The target is a DUF3221 domain-containing protein from Eubacteriales, and the sequence used here may be just one domain of it. The site spans strands, a short helical stretch and nearby loops, mixing hydrophobic and charged side chains.

Target sequence: MKCCSYKKGIIVEINKDISDEFIFITIAEDVNNIYTFVRLVYSNATIILDCEYNEISVEQLDLGDTVFVYHSNIMTMSIPPQTQAYIIEVK

The binder is a 117-residue nanobody (VHH), starting from: EVQLVESGGGLVQPGRSLTLSCAASGSTSNIFLSGWYRQAPGKQRELVAAIILTSELYADSVKGRFTISRDNAKNSIYLQMNSLRPEDTALYYCARFTESGDPKEYWGQGTQVTVSS

Backbone model:
Amino acid sequence: MKCCSYKKGIIVEINKDISDEFIFITIAEDVNNIYTFVRLVYSNATIILDCEYNEISVEQLDLGDTVFVYHSNIMTMSIPPQTQAYIIEVK
Amino acid sequence: EVQLVESGGGLVQPGRSLTLSCAASGSTSNIFLSGWYRQAPGKQRELVAAIILTSELYADSVKGRFTISRDNAKNSIYLQMNSLRPEDTALYYCARFTESGDPKEYWGQGTQVTVSS
Repeated sequence: MKCCSYKKGIIVEINKDISDEFIFITIAEDVNNIYTFVRLVYSNATIILDCEYNEISVEQLDLGDTVFVYHSNIMTMSIPPQTQAYIIEVK
Repeated sequence: EVQLVESGGGLVQPGRSLTLSCAASGSTSNIFLSGWYRQAPGKQRELVAAIILTSELYADSVKGRFTISRDNAKNSIYLQMNSLRPEDTALYYCARFTESGDPKEYWGQGTQVTVSS
């Protein structure tokens, strides 16, 4: 995707209770440094791939999973910054 | 403003248990992370356990031995440390981070835990 950013991280929080439409997934590049945390917005347009590039459901994500994420260049000015997830690749 | 005060540290023998407490004076809204960090001499401060919104996160080295909990009525968090090992020896800090356009981080002064014969 030409107009997106890339992040690697470990899933530290999955919140399904805020919205019927969105799931919020927090990842951390370094769990010891809160400034490396990013909150991802998962929507019905988000694609989740396993390590063999098969599409899987969001319910198959677990805390502690290592993921590579392609996300929007637009991020909120908060901590953690929040952004739209396009593709989540589970390793 | 919020002040965090840790208690419950001490000297214990390997294999024993200890409970740390962290009481907050004052209140904050929009808490993103409440948790415990530790720093051993000559090492960087590291996360031990945290409550991130509704999820619990543990460092791999303490998973299965340590349990974080929260009592909102007492504005407190706790760390139950079981099966303590000498490598758990550190100064333990309570921390609270808010999420907002002007995020704040609050730290206690720390409580020493020493695991030694």

Numbering runs sequentially along each chain, without an antibody scheme. All structures and binding effects here are computed predictions, not laboratory measurements. Each mutant is built on and compared with the best design so far, called the reference.

## Mutant 1: Leu53Val

Binder Leu53, in CDR2, rests against target Glu13. Set against the starting design, Leu53Val is predicted to outperform it and becomes the reference. Valine still touches Glu13, so the contacts don't explain the gain, though the longer side chain appears unnecessary.

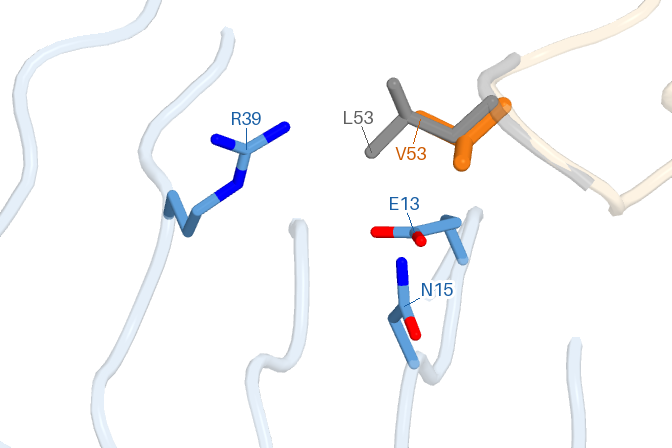
Leu53Val beside target Glu13, Asn15 and Arg39, with the old side chain gray, the new one orange and target residues blue. The close-ups each come from a single predicted structure, whose polar contacts are dashed; the text follows the consensus of the predictions, so the two can differ.

## Mutant 2: Glu99Ile and Gly101Pro

In the binder's CDR3, Glu99 forms a salt bridge with target Arg39, while Gly101 grazes target Met77. Together, these substitutions are predicted to be highly detrimental to binding and are dropped. The model cannot place the mutant reliably. Losing the charge pair is a plausible cause, but this mutant alone can't separate that from the proline's effect.

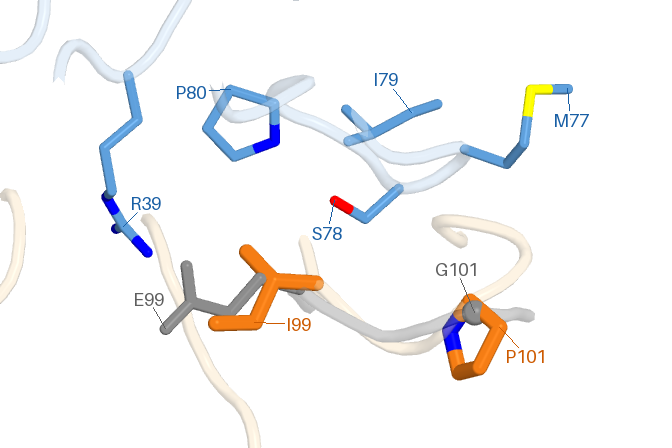
Glu99Ile and Gly101Pro laid onto the reference pose, with target Arg39, Met77, Ser78, Ile79 and Pro80.

## Mutant 3: Glu56Pro and Leu57Val

In CDR2, Glu56 only brushes target Leu63, and Leu57 lies against target Val12 and Val31. Per the model, the pair probably impairs recognition severely, so the reference stays. No dependable complex emerges. Proline may distort the backbone, or valine may fall short of leucine's hydrophobic partners; neither is tested alone.

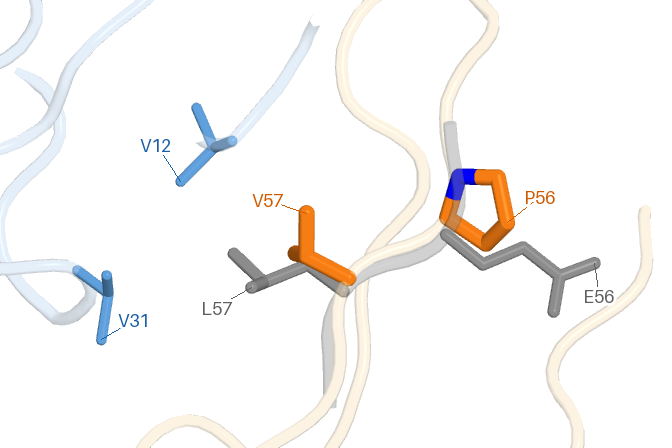
Glu56Pro and Leu57Val with target Val12 and Val31.

## Mutant 4: Pro103Leu

Pro103 in CDR3 sits against target Ile79. Pro103Leu roughly matches the reference in the prediction and is not carried forward. Leucine keeps Ile79 and also reaches target Ile34 and Tyr35, while binder Ser55 picks up target Leu63. Touching more of the target does not automatically make a better design.

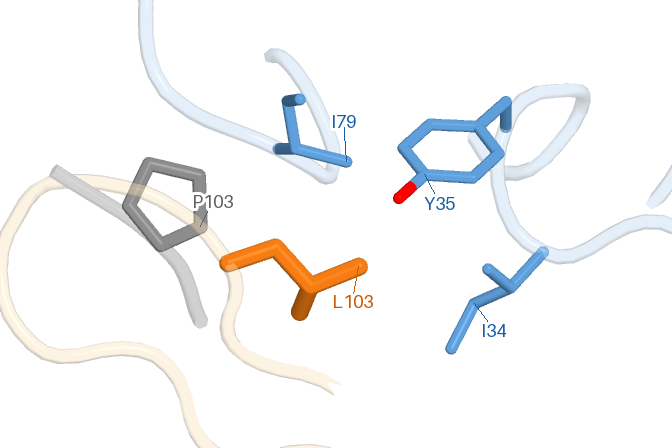
Pro103Leu with target Ile34, Tyr35 and Ile79.

## Mutant 5: Phe32Ile

Phe32 in CDR1 nestles among target Thr26, Ile34, Phe37 and Pro80. In this binder, Phe32Ile is predicted to be very damaging to binding and is discarded. The mutant has no well-defined position on the target. A broad, flat ring likely spans this mostly hydrophobic patch in a way that the smaller, branched isoleucine cannot.

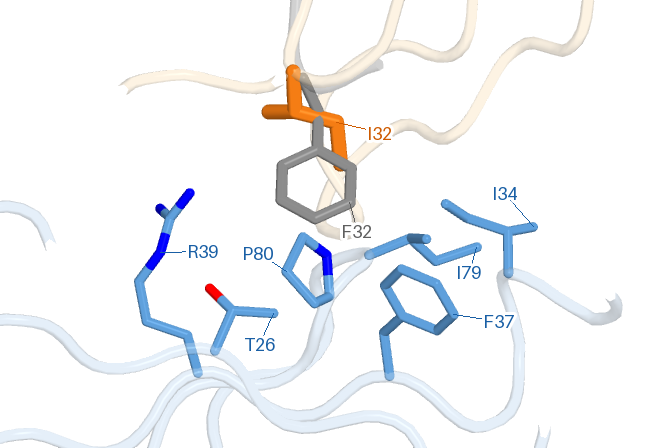
Phe32Ile laid onto the reference pose, with target Thr26, Ile34, Phe37, Arg39, Ile79 and Pro80.

## Mutant 6: Glu99Gln

This substitution keeps the shape of binder Glu99, the salt-bridge partner of target Arg39, but makes it neutral. According to the model, it probably impairs recognition, and glutamate stays. Gln99 still hydrogen bonds to Arg39, which suggests that the negative charge supplies something a neutral hydrogen bond doesn't replace.

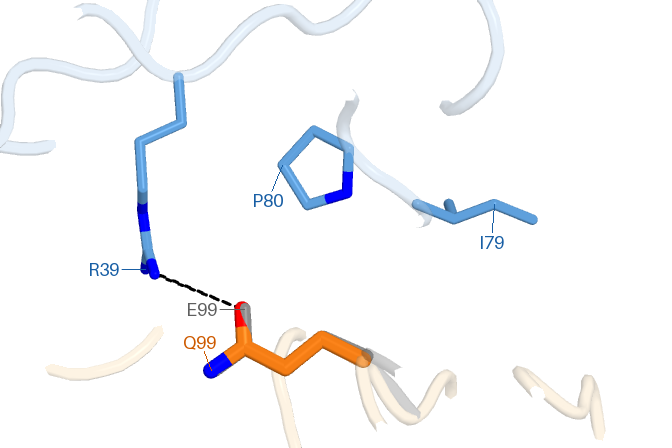
Glu99Gln with target Arg39, Ile79 and Pro80.

## Mutant 7: Gly101Pro

Here binder Gly101, with its glancing contact to target Met77, changes alone. The mutant is computed to be about level with the reference, which is retained. Proline makes no lasting target contact. Since it is tolerated, Glu99Ile is the likelier cause of the large drop in mutant 2, in line with the glutamine result.

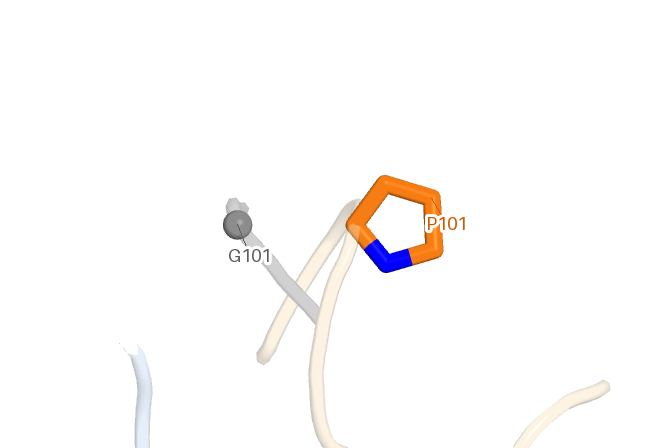
Gly101Pro, with no target residue near enough to be drawn.

## Mutant 8: Ile52Val and Gly101Val

Ile52 in CDR2 contacts target Val12 and Glu13, and Gly101 in CDR3 skims target Met77. The combination is predicted to benefit binding, and both valines enter the reference.

Val52 keeps only Glu13, while Val101 settles against Met77. Elsewhere, binder Leu33 gains target Phe37, and binder Ser55 meets target Leu63 and hydrogen bonds to the backbone of target Ile14. Trimming position 52 may let CDR2 seat more closely, or the new side chain at 101 may steady CDR3, but neither substitution can be credited individually.

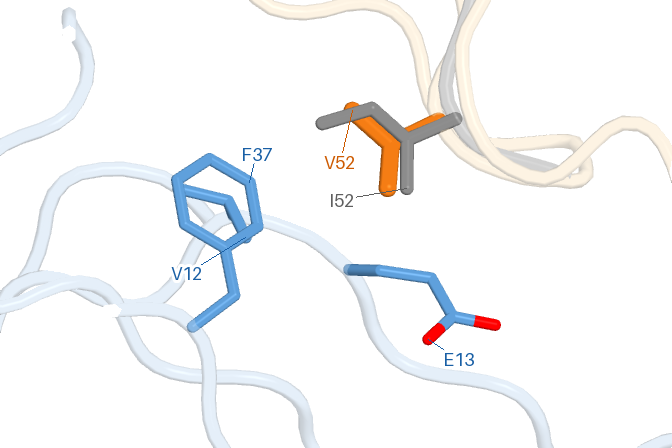
Ile52Val with target Val12, Glu13 and Phe37.

## Mutant 9: Phe97Leu

Phe97, near the start of CDR3, leans on target Ile34. Per the model, Phe97Leu probably weakens recognition a great deal, and it is left behind. No trustworthy binding arrangement is found. Leucine is also hydrophobic, so the ring's shape may be what counts, either against Ile34 or in supporting the loop.

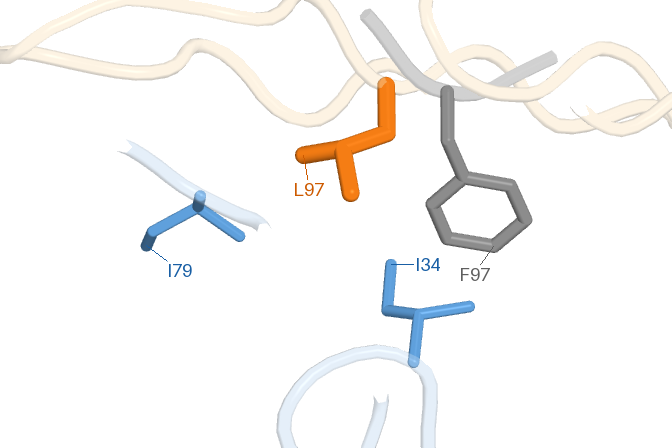
Phe97Leu with target Ile34 and Ile79.

## Mutant 10: Leu33Pro

In the current reference, Leu33 of CDR1 touches target Phe37. Leu33Pro is predicted to fall far below the reference, so leucine remains. The modelled complex is too uncertain to read contacts from. Proline shortens the side chain, removes the backbone NH and restricts the chain next to binder Phe32, any of which could disrupt the fit.

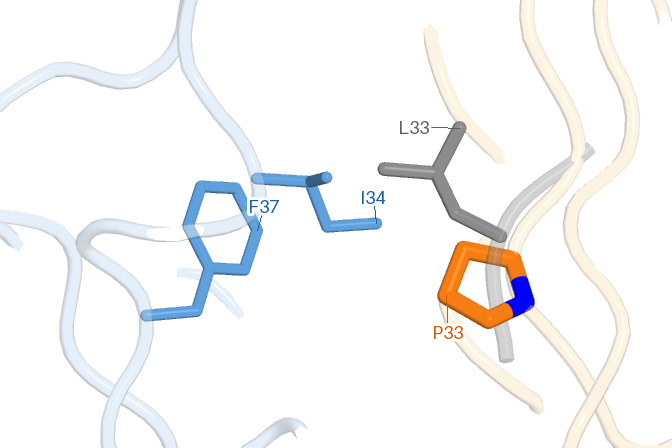
Leu33Pro laid onto the reference pose, with target Ile34 and Phe37.

## Mutant 11: Glu105Lys

Glu105 in CDR3 lies against target Tyr35 and hydrogen bonds to it. The charge reversal is expected to be strongly detrimental to binding and is not kept. The model settles on no clear placement. A carboxylate can accept a hydrogen bond from the tyrosine hydroxyl and lysine cannot, which may explain the loss, along with the altered charge.

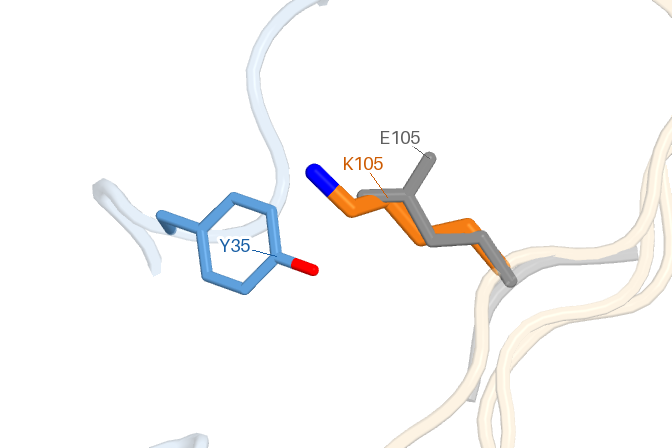
Glu105Lys laid onto the reference pose, with target Tyr35.

## Mutant 12: Thr98Trp and Ser100Met

Both CDR3 residues meet target Ile79, Thr98 only marginally and Ser100 through a hydrogen bond between backbones. The model indicates that this pair probably harms recognition badly, and neither is retained. There is no reliable pose to inspect. Added bulk may crowd the loop and upset the backbone pairing, though either substitution could be responsible.

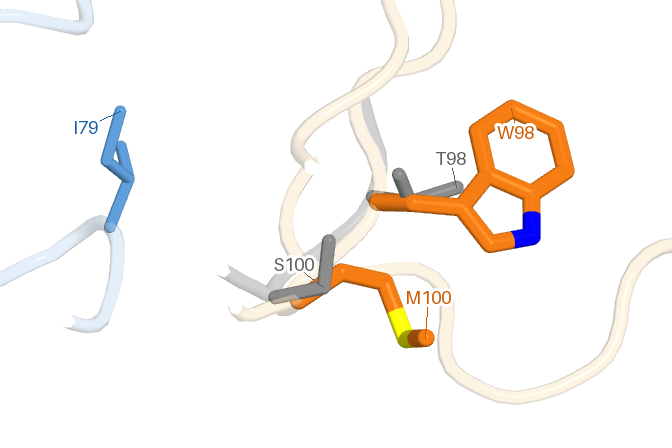
Thr98Trp and Ser100Met with target Ile79.

## Mutant 13: Ser100Gly

This substitution removes the side chain of binder Ser100, whose backbone bonds to that of target Ile79. Ser100Gly is predicted to outperform the reference and takes its place. The hydrogen bond survives, while binder Glu99 loses a contact with target Pro80 and binder Val101 leaves target Met77. These losses don't account for an improvement. Glycine allows backbone angles that other residues disfavor, so the loop may pair with Ile79 under less strain.

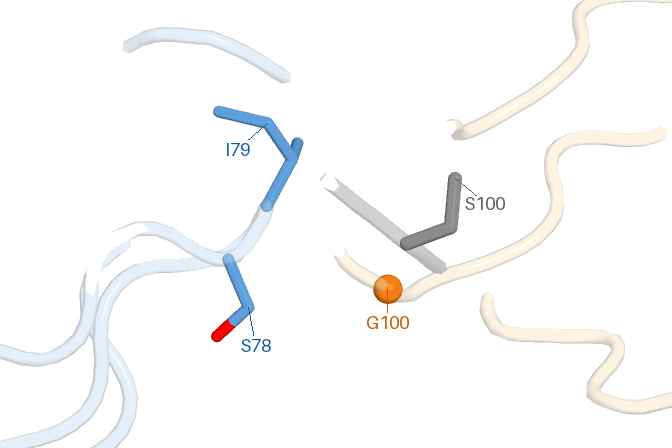
Ser100Gly with target Ser78 and Ile79.

## Mutant 14: Thr28Ile

Thr28 in CDR1 has no persistent contact with the target. Thr28Ile is predicted to be about neutral for binding, and threonine stays. Isoleucine finds no steady partner either, so the added hydrophobic surface presumably has nothing to bury against.

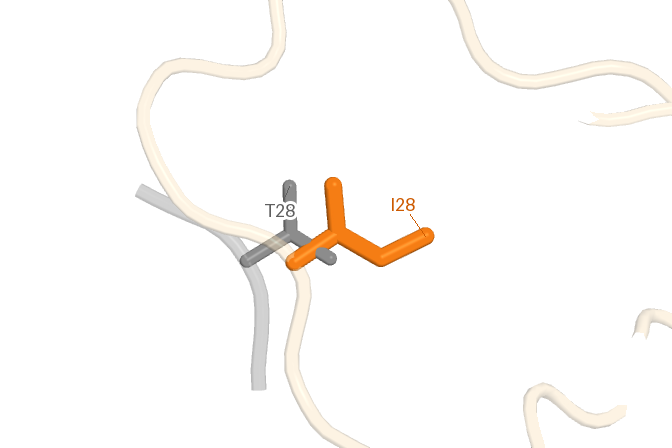
Thr28Ile, with no target residue close enough to show.

## Mutant 15: Ser55Tyr and Val101Asn

Binder Ser55 touches target Glu13 and Leu63 and hydrogen bonds to the target's Ile14 backbone, while binder Val101 now rests on target Ser78. Per the model, the pair probably impairs recognition greatly, leaving the reference unchanged.

Tyr55 retains only Leu63, Asn101 scarcely reaches Ser78, and binder Leu33 loses target Phe37. Tyrosine may be too large to sit where serine makes its hydrogen bond, but the polar residue at 101 could also contribute.

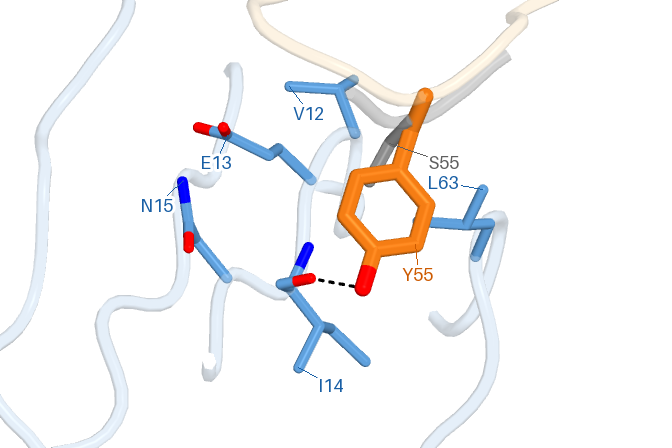
Ser55Tyr with target Val12, Glu13, Ile14, Asn15 and Leu63.

## Mutant 16: Phe97Val

Binder Phe97, still against target Ile34, is replaced by a small branched residue. Phe97Val is predicted to underperform the reference and is not adopted. Valine keeps the Ile34 contact and binder framework residue Leu47 gains target Val31, but binder Leu33 loses target Ile34 and Phe37. The ring may therefore help organize the neighboring packing. Size alone can't be the explanation, since leucine causes a steeper drop, albeit against an earlier reference.

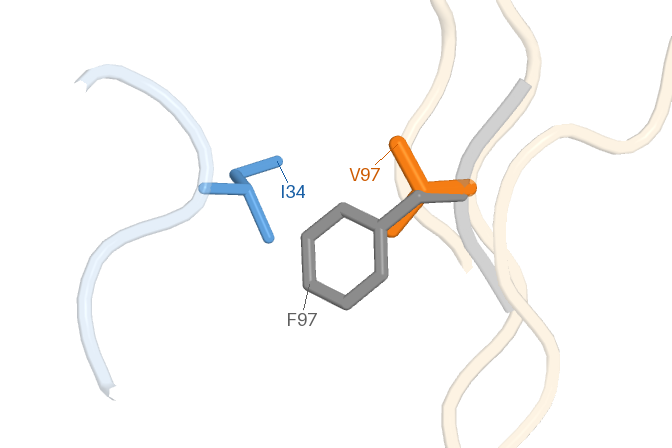
Phe97Val with target Ile34.

## What the predictions favor

The best design is mutant 13, carrying Ile52Val, Leu53Val, Ser100Gly and Gly101Val. It ranks far above the start in the predictions, and its interface is modelled with confidence.

Final sequence: EVQLVESGGGLVQPGRSLTLSCAASGSTSNIFLSGWYRQAPGKQRELVAAIVVTSELYADSVKGRFTISRDNAKNSIYLQMNSLRPEDTALYYCARFTEGVDPKEYWGQGTQVTVSS

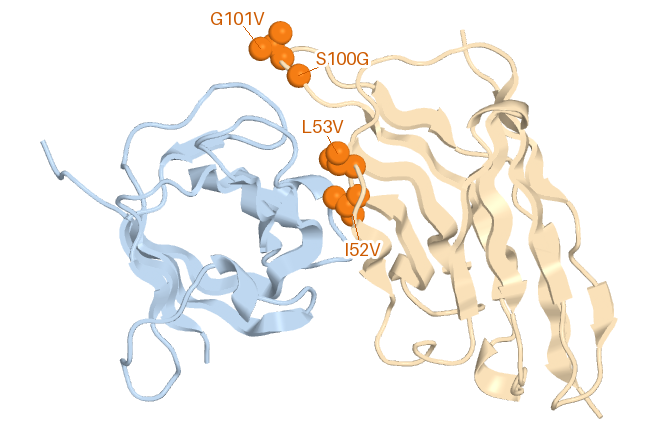
The whole final complex, with the target pale blue, the binder pale orange and side chains that differ from the start as orange spheres.

The predictions favor a hydrophobic center around target Ile34 and Phe37, supplied by aromatic rings at binder positions 32 and 97 and leucine at 33. Alongside it they prefer acidic residues, with binder Glu99 facing target Arg39 and binder Glu105 facing target Tyr35.

Elsewhere, compact side chains do best. In CDR2, valines at 52 and 53 lie against target Glu13, and Ser55 bonds to the target's Ile14 backbone. In CDR3, Gly100 pairs with the backbone of target Ile79, and Val101 rests on target Ser78. The preferences at 52, 55 and 101 are less certain because they rest on paired substitutions.

The models argue against swapping either phenylalanine for an aliphatic residue, neutralizing Glu99, reversing the charge at 105 or putting proline at 33. More tentatively, they discourage bulk at 55, 98 and 100, and proline at 56 combined with a shorter side chain at 57. Extra hydrophobic surface at binder positions 28 or 103 brings no predicted gain.